Biochemist: The target is a YARHG domain-containing protein from Sphingobacteriaceae, possibly just one domain of it: MRKLILLILMLCGFTTFAQKKTKDLNYYYYSAKQDPSFVAYLKAKKEFDDKKTDFRLPKSEEAVREIEQNRDKIMRNEKTYAEFLSKHGMKNAGEYSSLWFGQLTALKSFLKKNPEFSSLSAKERQDIIDKWYFSGEFK

The starting binder is a nanobody: EVQLVESGGGLVQPGGSLTLSCAASGFTLSLYDMAWYRQAPGKKRELVAFIRKSGTTRYMDSVKGRFTISRDNAKNSVYLQMNSLRAEDTAVYYCAAELVYLGFLSWGQGTLVTVSS

Computed backbone of the complex, before any changes:
């Protein structure tokens, strides 16, 4: 349905070009609502958000400085992130890292399947996510 | 150490108002999204209000129109103005920072708000 709708719009003379800046955010909000991969992302995000409050995070300025200076290395994957967290005293660091990367992986999968959302700004994408996530329709 | 210190809680009658404050130290508040959570006895901690570093705010439906989250980056502080308070708003309120590079929240010790006639 969505792909066919986009194809039909592209076949009309006024829709043969990229439509990023001519569509309002309601179009993207409604399109995301219909996509199972977006719903999967919101579920993974909710699971992370619900469970992250059960963890006691490192508060040392050293830990913050270390990850800020070495982000790519530390956050390469679940294992490297869990090792960093455990090094700085987090209990159950593997579970925390798995939840964090779970929602990140789901978001990446949605964006890969829906490249039209890559033409939105980071703020516009975040606003669409927030509207759905906080709307009361999502649990 | 990285700290968030909540203050401003107390006993208030239904329909009353309180302003909660959160003072941050050990990090630059303007770099982070900030939130208020609350926890009533026997319940899980729940999000109340959220303010992004951009200034965009979001509220849970039950507090929308009654509560206002704000930030003062120059004072390294976040506030929650609570108006038209109800008995169901009774909880310990927690300030939280989302540390972008760490992908997780840091919590204060909480401040108790009791709404009772």

Where does it sit?

Structural biologist: On a mostly helical surface, where the target's hydrophobic Val64, Ile67 and Phe134 lie among charged residues such as Lys52 and Asp130. All structures and outcomes here are computed, not measured. Numbering runs sequentially along each chain, with no antibody scheme.

Biochemist: The first trial is Y32D in CDR1, where Tyr32 hydrogen-bonds to target Glu68. What happens?

Structural biologist: Predicted binding is about the same, so the start remains the running best. Asp32 has no steady partner, and the pose shifts. Binder Val2 leaves target Lys59, but new packing against target Val64 and Thr53 may compensate.

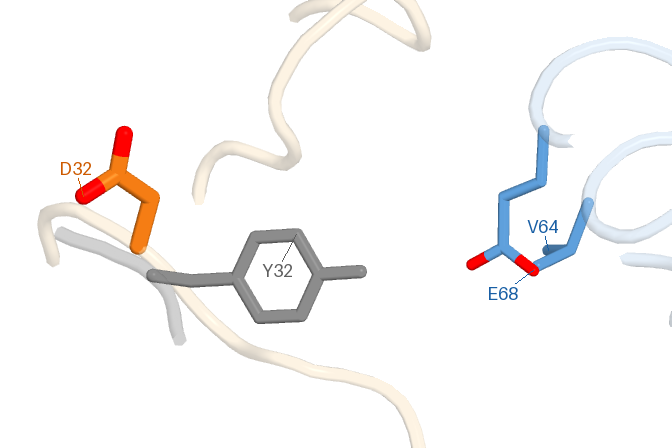
Y32D near target Val64 and Glu68, with the old side chain gray, the new one orange and target residues blue. The close-ups each come from a single predicted structure, whose polar contacts are dashed; the text goes by what most predictions agree on, which may be fewer bonds.

Biochemist: In CDR2, Arg52 rests against target Gln126 and forms a salt bridge with Asp130. What about R52K?

Structural biologist: It is predicted to impair binding and is dropped. No reliable pose emerges, so I can only suggest that lysine lacks the reach or hydrogen-bonding geometry needed here.

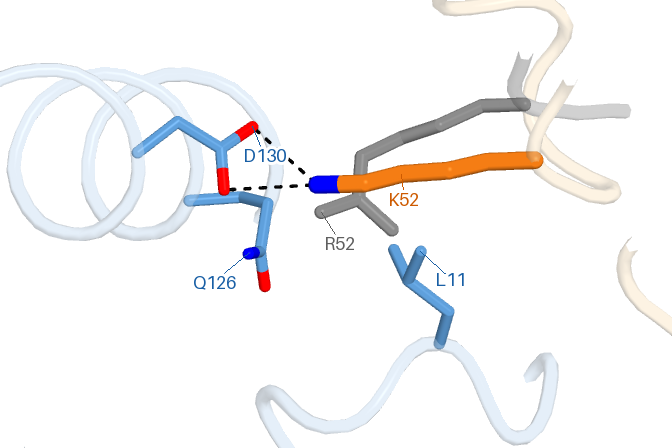
R52K with target Gln126 and Asp130.

Biochemist: And G103E in CDR3? The glycine backbone hydrogen-bonds to target Tyr96.

Structural biologist: A weaker binder is expected, so glycine stays. The pose is again uncertain; perhaps a carboxylate is unwelcome in these partly aromatic surroundings.

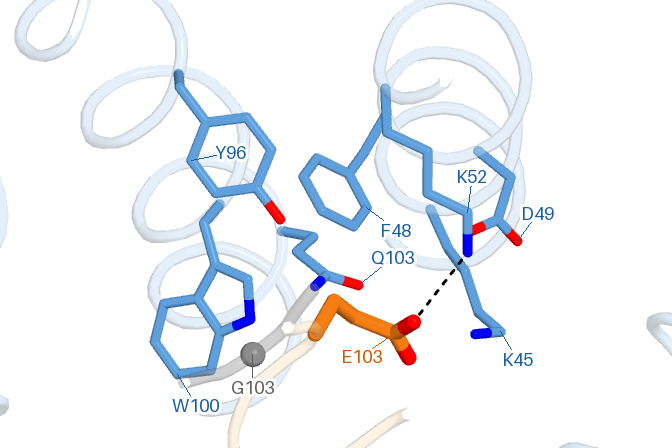
G103E with target Phe48, Tyr96 and Trp100.

Biochemist: CDR2's Thr56 only grazes target Lys123. Does T56S matter?

Structural biologist: Predicted binding hardly moves, and the change is not kept. Serine brushes target Lys123 and Asp127, suggesting a peripheral position.

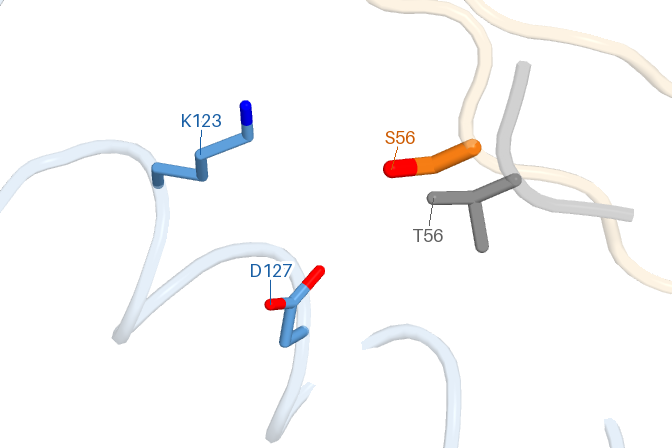
T56S beside target Lys123 and Asp127.

Biochemist: Take Y101E+L102W+G103L in CDR3. Tyr101 lies against target Glu68 and Arg71, and Leu102 against target Ile67 and Phe84. The backbones of Leu102 and Gly103 bond to target Tyr81 and Tyr96, respectively.

Structural biologist: The prediction is level with the running best, which stands. Trp102 settles against target Trp100, Gln103 and Leu104, while Glu101 and Leu103 make only glancing contact. Binder Leu99 gains target Ile67, so new packing may offset what is lost.

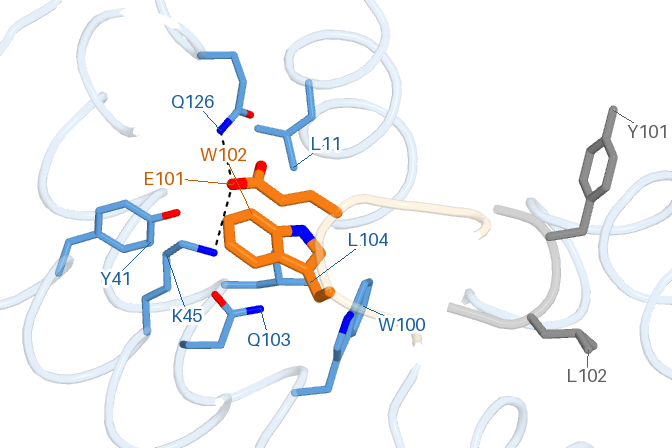
Y101E+L102W with target Trp100, Gln103, Leu104 and Gln126, the old binder overlaid on the new pose.

Biochemist: What of F104Y, where CDR3's Phe104 contacts target Leu57 and Pro58?

Structural biologist: No real difference in binding is predicted, so phenylalanine stays. Tyrosine still meets target Leu57, and its hydroxyl seems to add nothing.

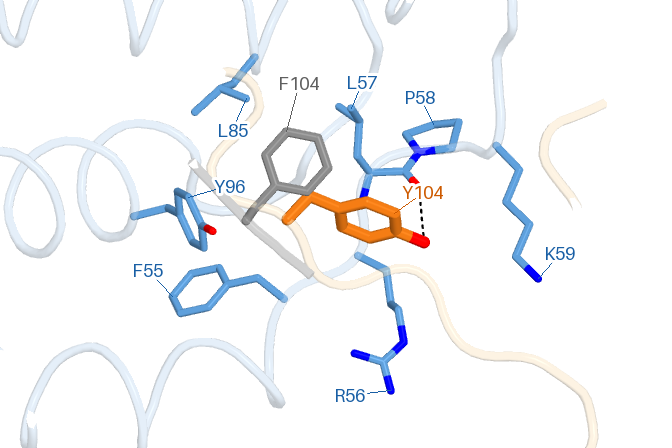
F104Y beside target Leu57 and Pro58.

Biochemist: And L102I alone? Leucine touches target Ile67 and Phe84, with that backbone bond to Tyr81.

Structural biologist: This is predicted to improve binding and becomes the running best. On the target, isoleucine keeps Ile67 and the Tyr81 bond, and trades Phe84 for Arg71 and Met75. Its shape probably fits better against the methionine and the arginine's hydrocarbon stem.

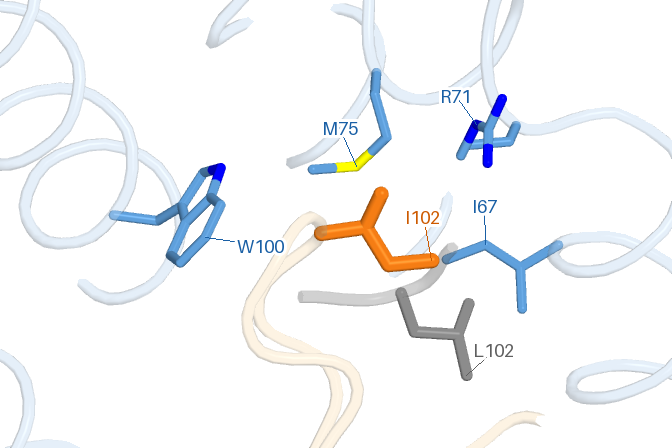
L102I with target Ile67, Arg71 and Met75, the old binder overlaid on the new pose.

Biochemist: Next is Y32N+V100S+F104L. Tyr32 now skims target Val64, CDR3's Val100 skims target Trp100, and Phe104 leans on target Pro58 and Val64.

Structural biologist: Expected binding is similar, and none is carried forward. Asn32 has no lasting contact, Ser100 remains marginal, and Leu104 meets target Leu57 and Val64. Position 104 apparently needs no ring.

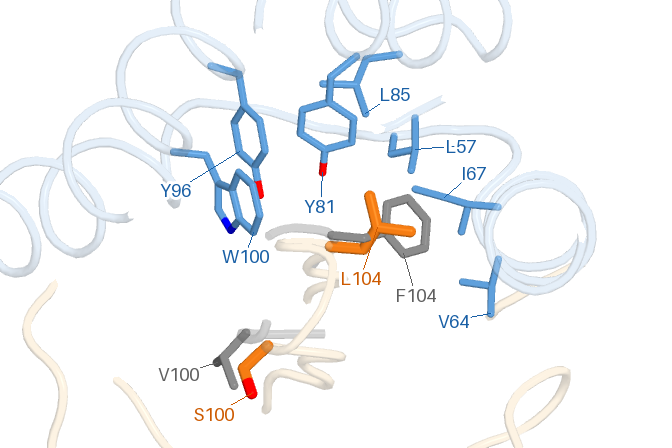
V100S+F104L with target Leu57, Val64 and Trp100.

Biochemist: How does F104Y fare in this background, starting from those Pro58 and Val64 contacts on the target?

Structural biologist: It is predicted to leave binding unchanged and is set aside. Tyr104 contacts target Leu57 and Pro58 and hydrogen-bonds to the latter's backbone. Burying a hydroxyl may cost what that bond earns.

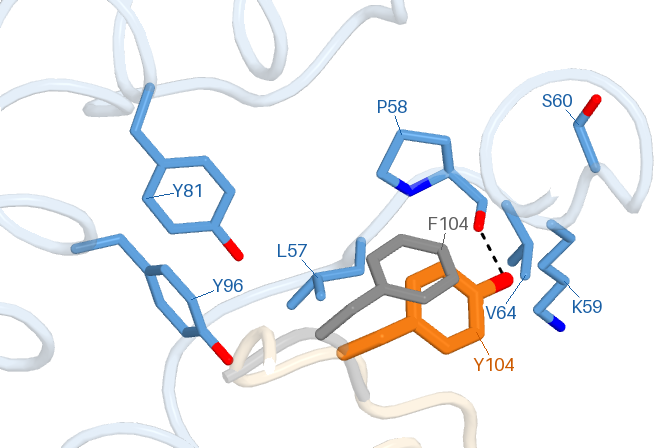
F104Y with target Leu57, Pro58 and Val64.

Biochemist: Consider R52H+V100L+I102L. Arg52 holds target Gln126 and Asp130, Val100 grazes target Trp100, and Ile102 meets target Ile67, Arg71 and Met75.

Structural biologist: Together they are predicted to impair binding, so the running best stands. His52 keeps target Gln126 but has no salt bridge, Leu100 stays marginal, and Leu102 loses target Arg71 and Met75, though its backbone gains Tyr96. Either loss could be responsible.

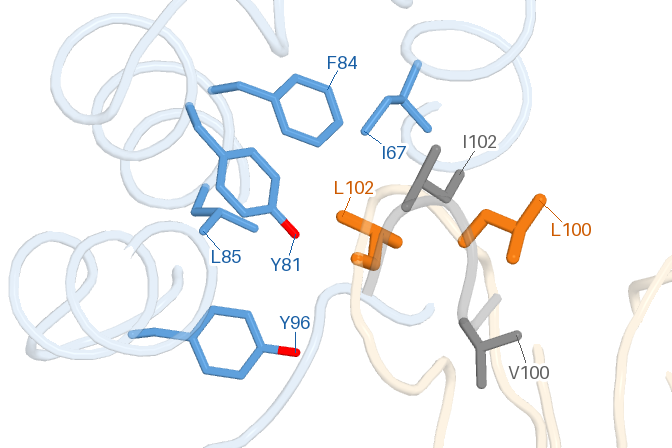
V100L+I102L with target Ile67, Tyr81 and Tyr96, the old binder overlaid on the new pose.

Biochemist: What about Y32H, given Tyr32's faint contact with target Val64?

Structural biologist: Binding is expected to be much the same, and tyrosine stays. Histidine finds no stable partner, so this position seems to contribute little.

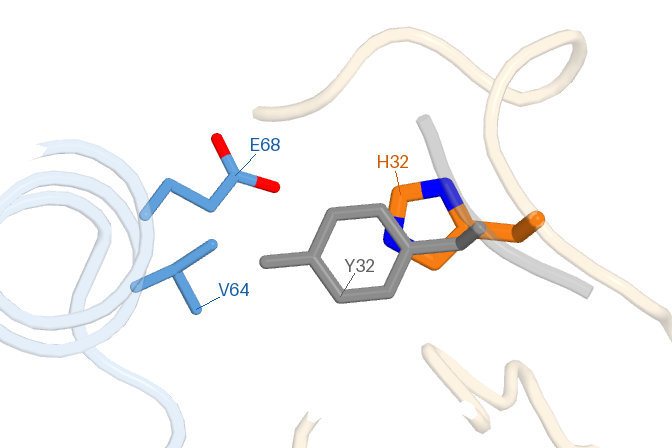
Y32H near target Val64 and Glu68.

Biochemist: CDR2's Arg58 forms salt bridges with target Asp127 and Asp130 and lies against Asp130 and Phe134. What does R58Y do?

Structural biologist: It is expected to give a far stronger binder, the new running best. Tyr58 gives up the salt bridges but retains the packing, and binder Tyr101 gains packing against target Glu68. A ring may suit target Phe134 better, and salt bridges near solvent are often worth little.

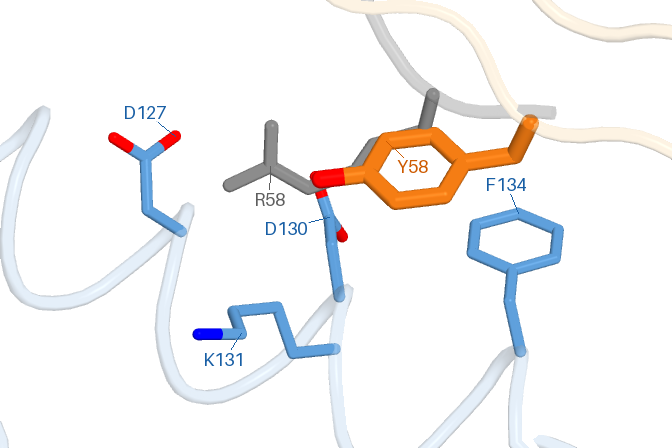
R58Y with target Asp127, Asp130 and Phe134.

Biochemist: And L99F in CDR3, where leucine sits against target Val64?

Structural biologist: That is predicted to impair binding and is discarded. Phe99 still meets the valine, but binder Tyr101 loses its hydrogen bond and packing with target Glu68. The larger ring may nudge the loop aside.

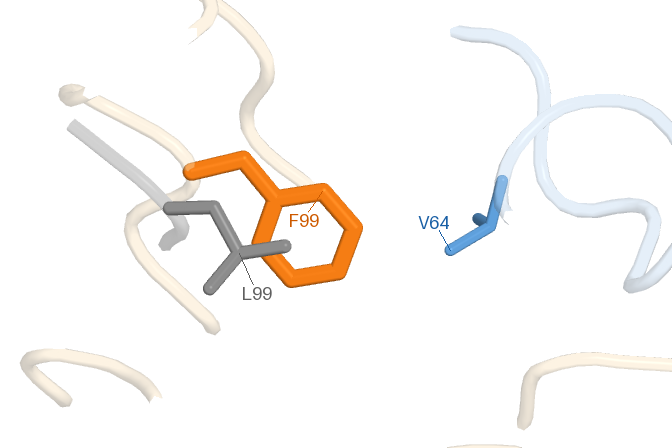
L99F beside target Val64.

Biochemist: Its neighbour Glu98 forms a salt bridge with target Lys52. What follows from E98D?

Structural biologist: A much weaker binder is expected, so glutamate stays. Aspartate, one carbon shorter, has no steady contact. Binder Tyr32 takes over the bond to target Glu68 from Tyr101, and Ile102 loses target Met75. The bridge may help position the whole loop.

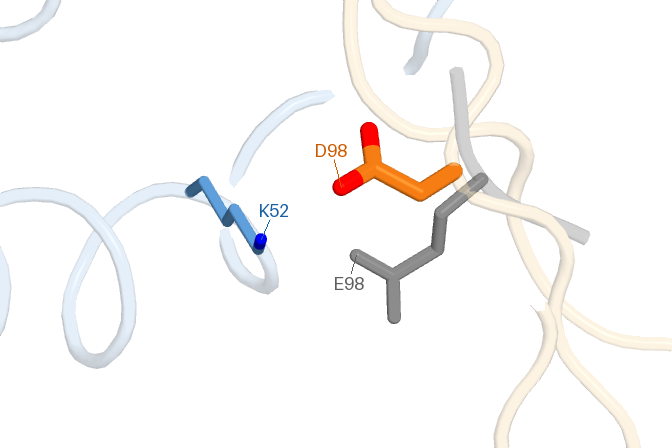
E98D with target Lys52.

Biochemist: Now Y101R+F104L+L105I, all in CDR3. Tyr101 bonds to target Glu68 and rests on it and Arg71, Phe104 touches target Leu57 and Val64, and Leu105 lies along target Lys52.

Structural biologist: The set is predicted to improve binding and becomes the running best. Leu104 keeps target Val64 and Ile105 keeps target Lys52, while Arg101 sits near the like-charged target Arg71. Binder Val2 gains packing and a backbone bond with target Glu61, and Ile102 gains packing against target Arg71, though binder Leu47 leaves target Phe134. These mixed contacts don't clearly explain the gain, and no single change can take credit.

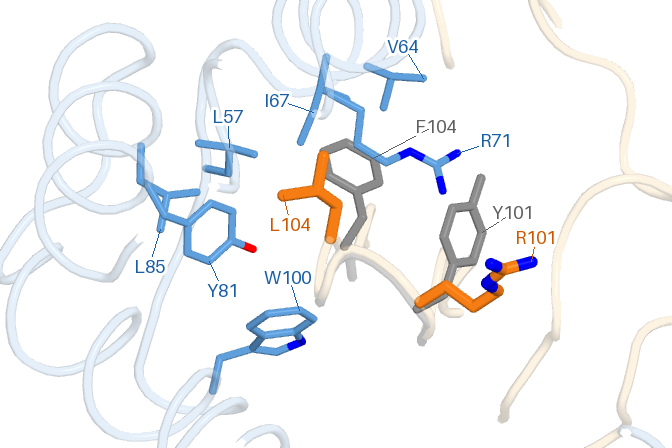
Y101R+F104L with target Leu57, Val64 and Arg71.

Biochemist: What about Y58F+G103Y+I105T? Tyr58 now hydrogen-bonds to target Asp130 as well as packing there, Gly103's backbone bonds to target Tyr81 and Tyr96, and Ile105 contacts target Lys52.

Structural biologist: They are predicted to impair binding sharply, and none is kept. Phe58 still packs but lacks the hydrogen bond. Tyr103 meets target Phe48, Lys52 and Trp100 but loses the Tyr81 bond, and Thr105 scarcely reaches the lysine. Binder Leu99 and Ile102 also lose target Val64 and Met75, respectively. The loop may be displaced, but the causes can't be separated.

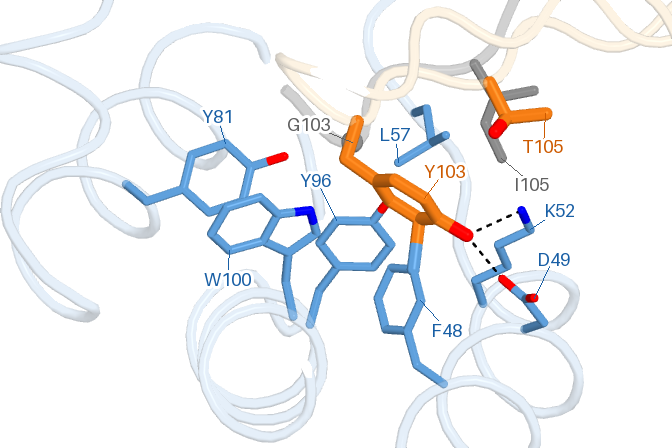
G103Y+I105T with target Phe48, Lys52, Tyr81 and Trp100.

Biochemist: And Y58H, replacing that tyrosine against target Asp130 and Phe134?

Structural biologist: A comparable binder is expected, so tyrosine remains. Histidine preserves both the packing and the hydrogen bond, suggesting that either polar ring serves.

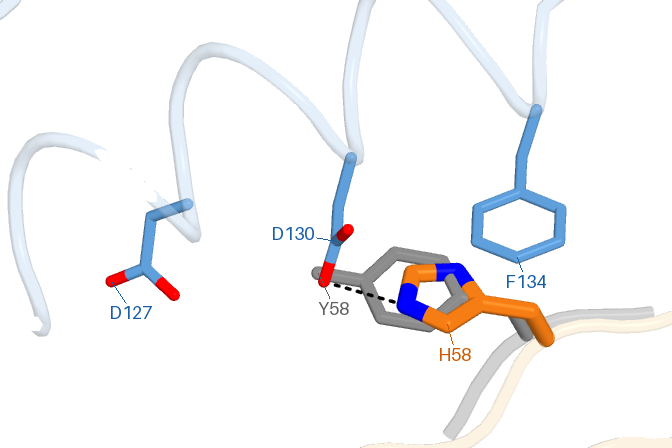
Y58H with target Asp130 and Phe134.

Biochemist: How about I102Y? Isoleucine touches target Ile67, Arg71 and Met75, with its backbone bonded to Tyr81.

Structural biologist: Predicted binding holds steady, and isoleucine stays. Tyrosine keeps those contacts and adds target Glu68, while binder Gly103 loses its bond to target Tyr81, perhaps an even trade.

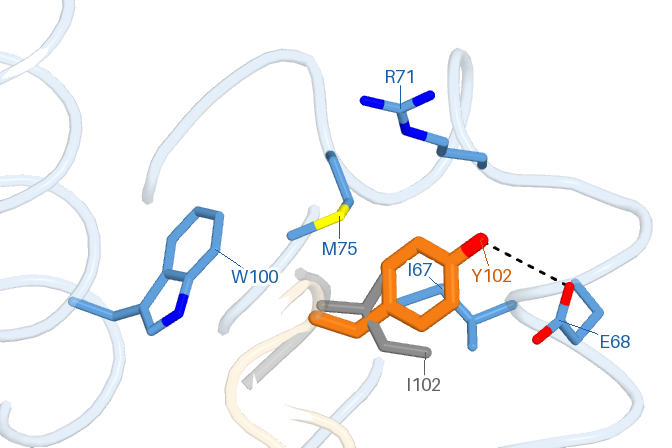
I102Y with target Ile67, Glu68, Arg71 and Met75.

Biochemist: Which design is best overall?

Structural biologist: The one carrying R58Y+Y101R+L102I+F104L+L105I: EVQLVESGGGLVQPGGSLTLSCAASGFTLSLYDMAWYRQAPGKKRELVAFIRKSGTTYYMDSVKGRFTISRDNAKNSVYLQMNSLRAEDTAVYYCAAELVRIGLISWGQGTLVTVSS

Its interface is modelled with confidence, and it is expected to be a far stronger binder than the start.

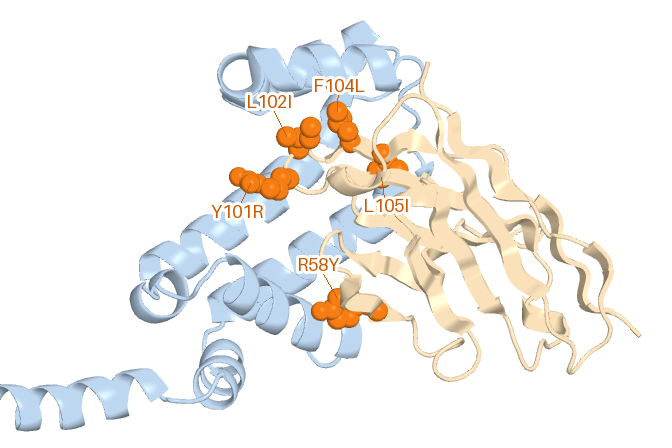
The final complex, with the target pale blue, the binder pale orange and side chains that differ from the start as orange spheres.

Biochemist: So what does this target want from a binder?

Structural biologist: In CDR2, the predictions favor Arg52 paired with target Asp130, and a hydrogen-bonding ring at 58, tyrosine or histidine, against target Asp130 and Phe134. In CDR3, they favor Glu98 reaching target Lys52, Leu99 on target Val64, and isoleucine or tyrosine at 102 spanning target Ile67, Arg71 and Met75. Gly103 supplies backbone bonds to the target's tyrosines, and hydrophobic side chains suit 104 and 105, while 32 and 56 appear tolerant.

They argue against lysine at 52, a shorter acid at 98, phenylalanine at 99 and glutamate at 103. At 52 and 98, keeping the charge is not enough; the side chain apparently needs the length and shape to reach its partner.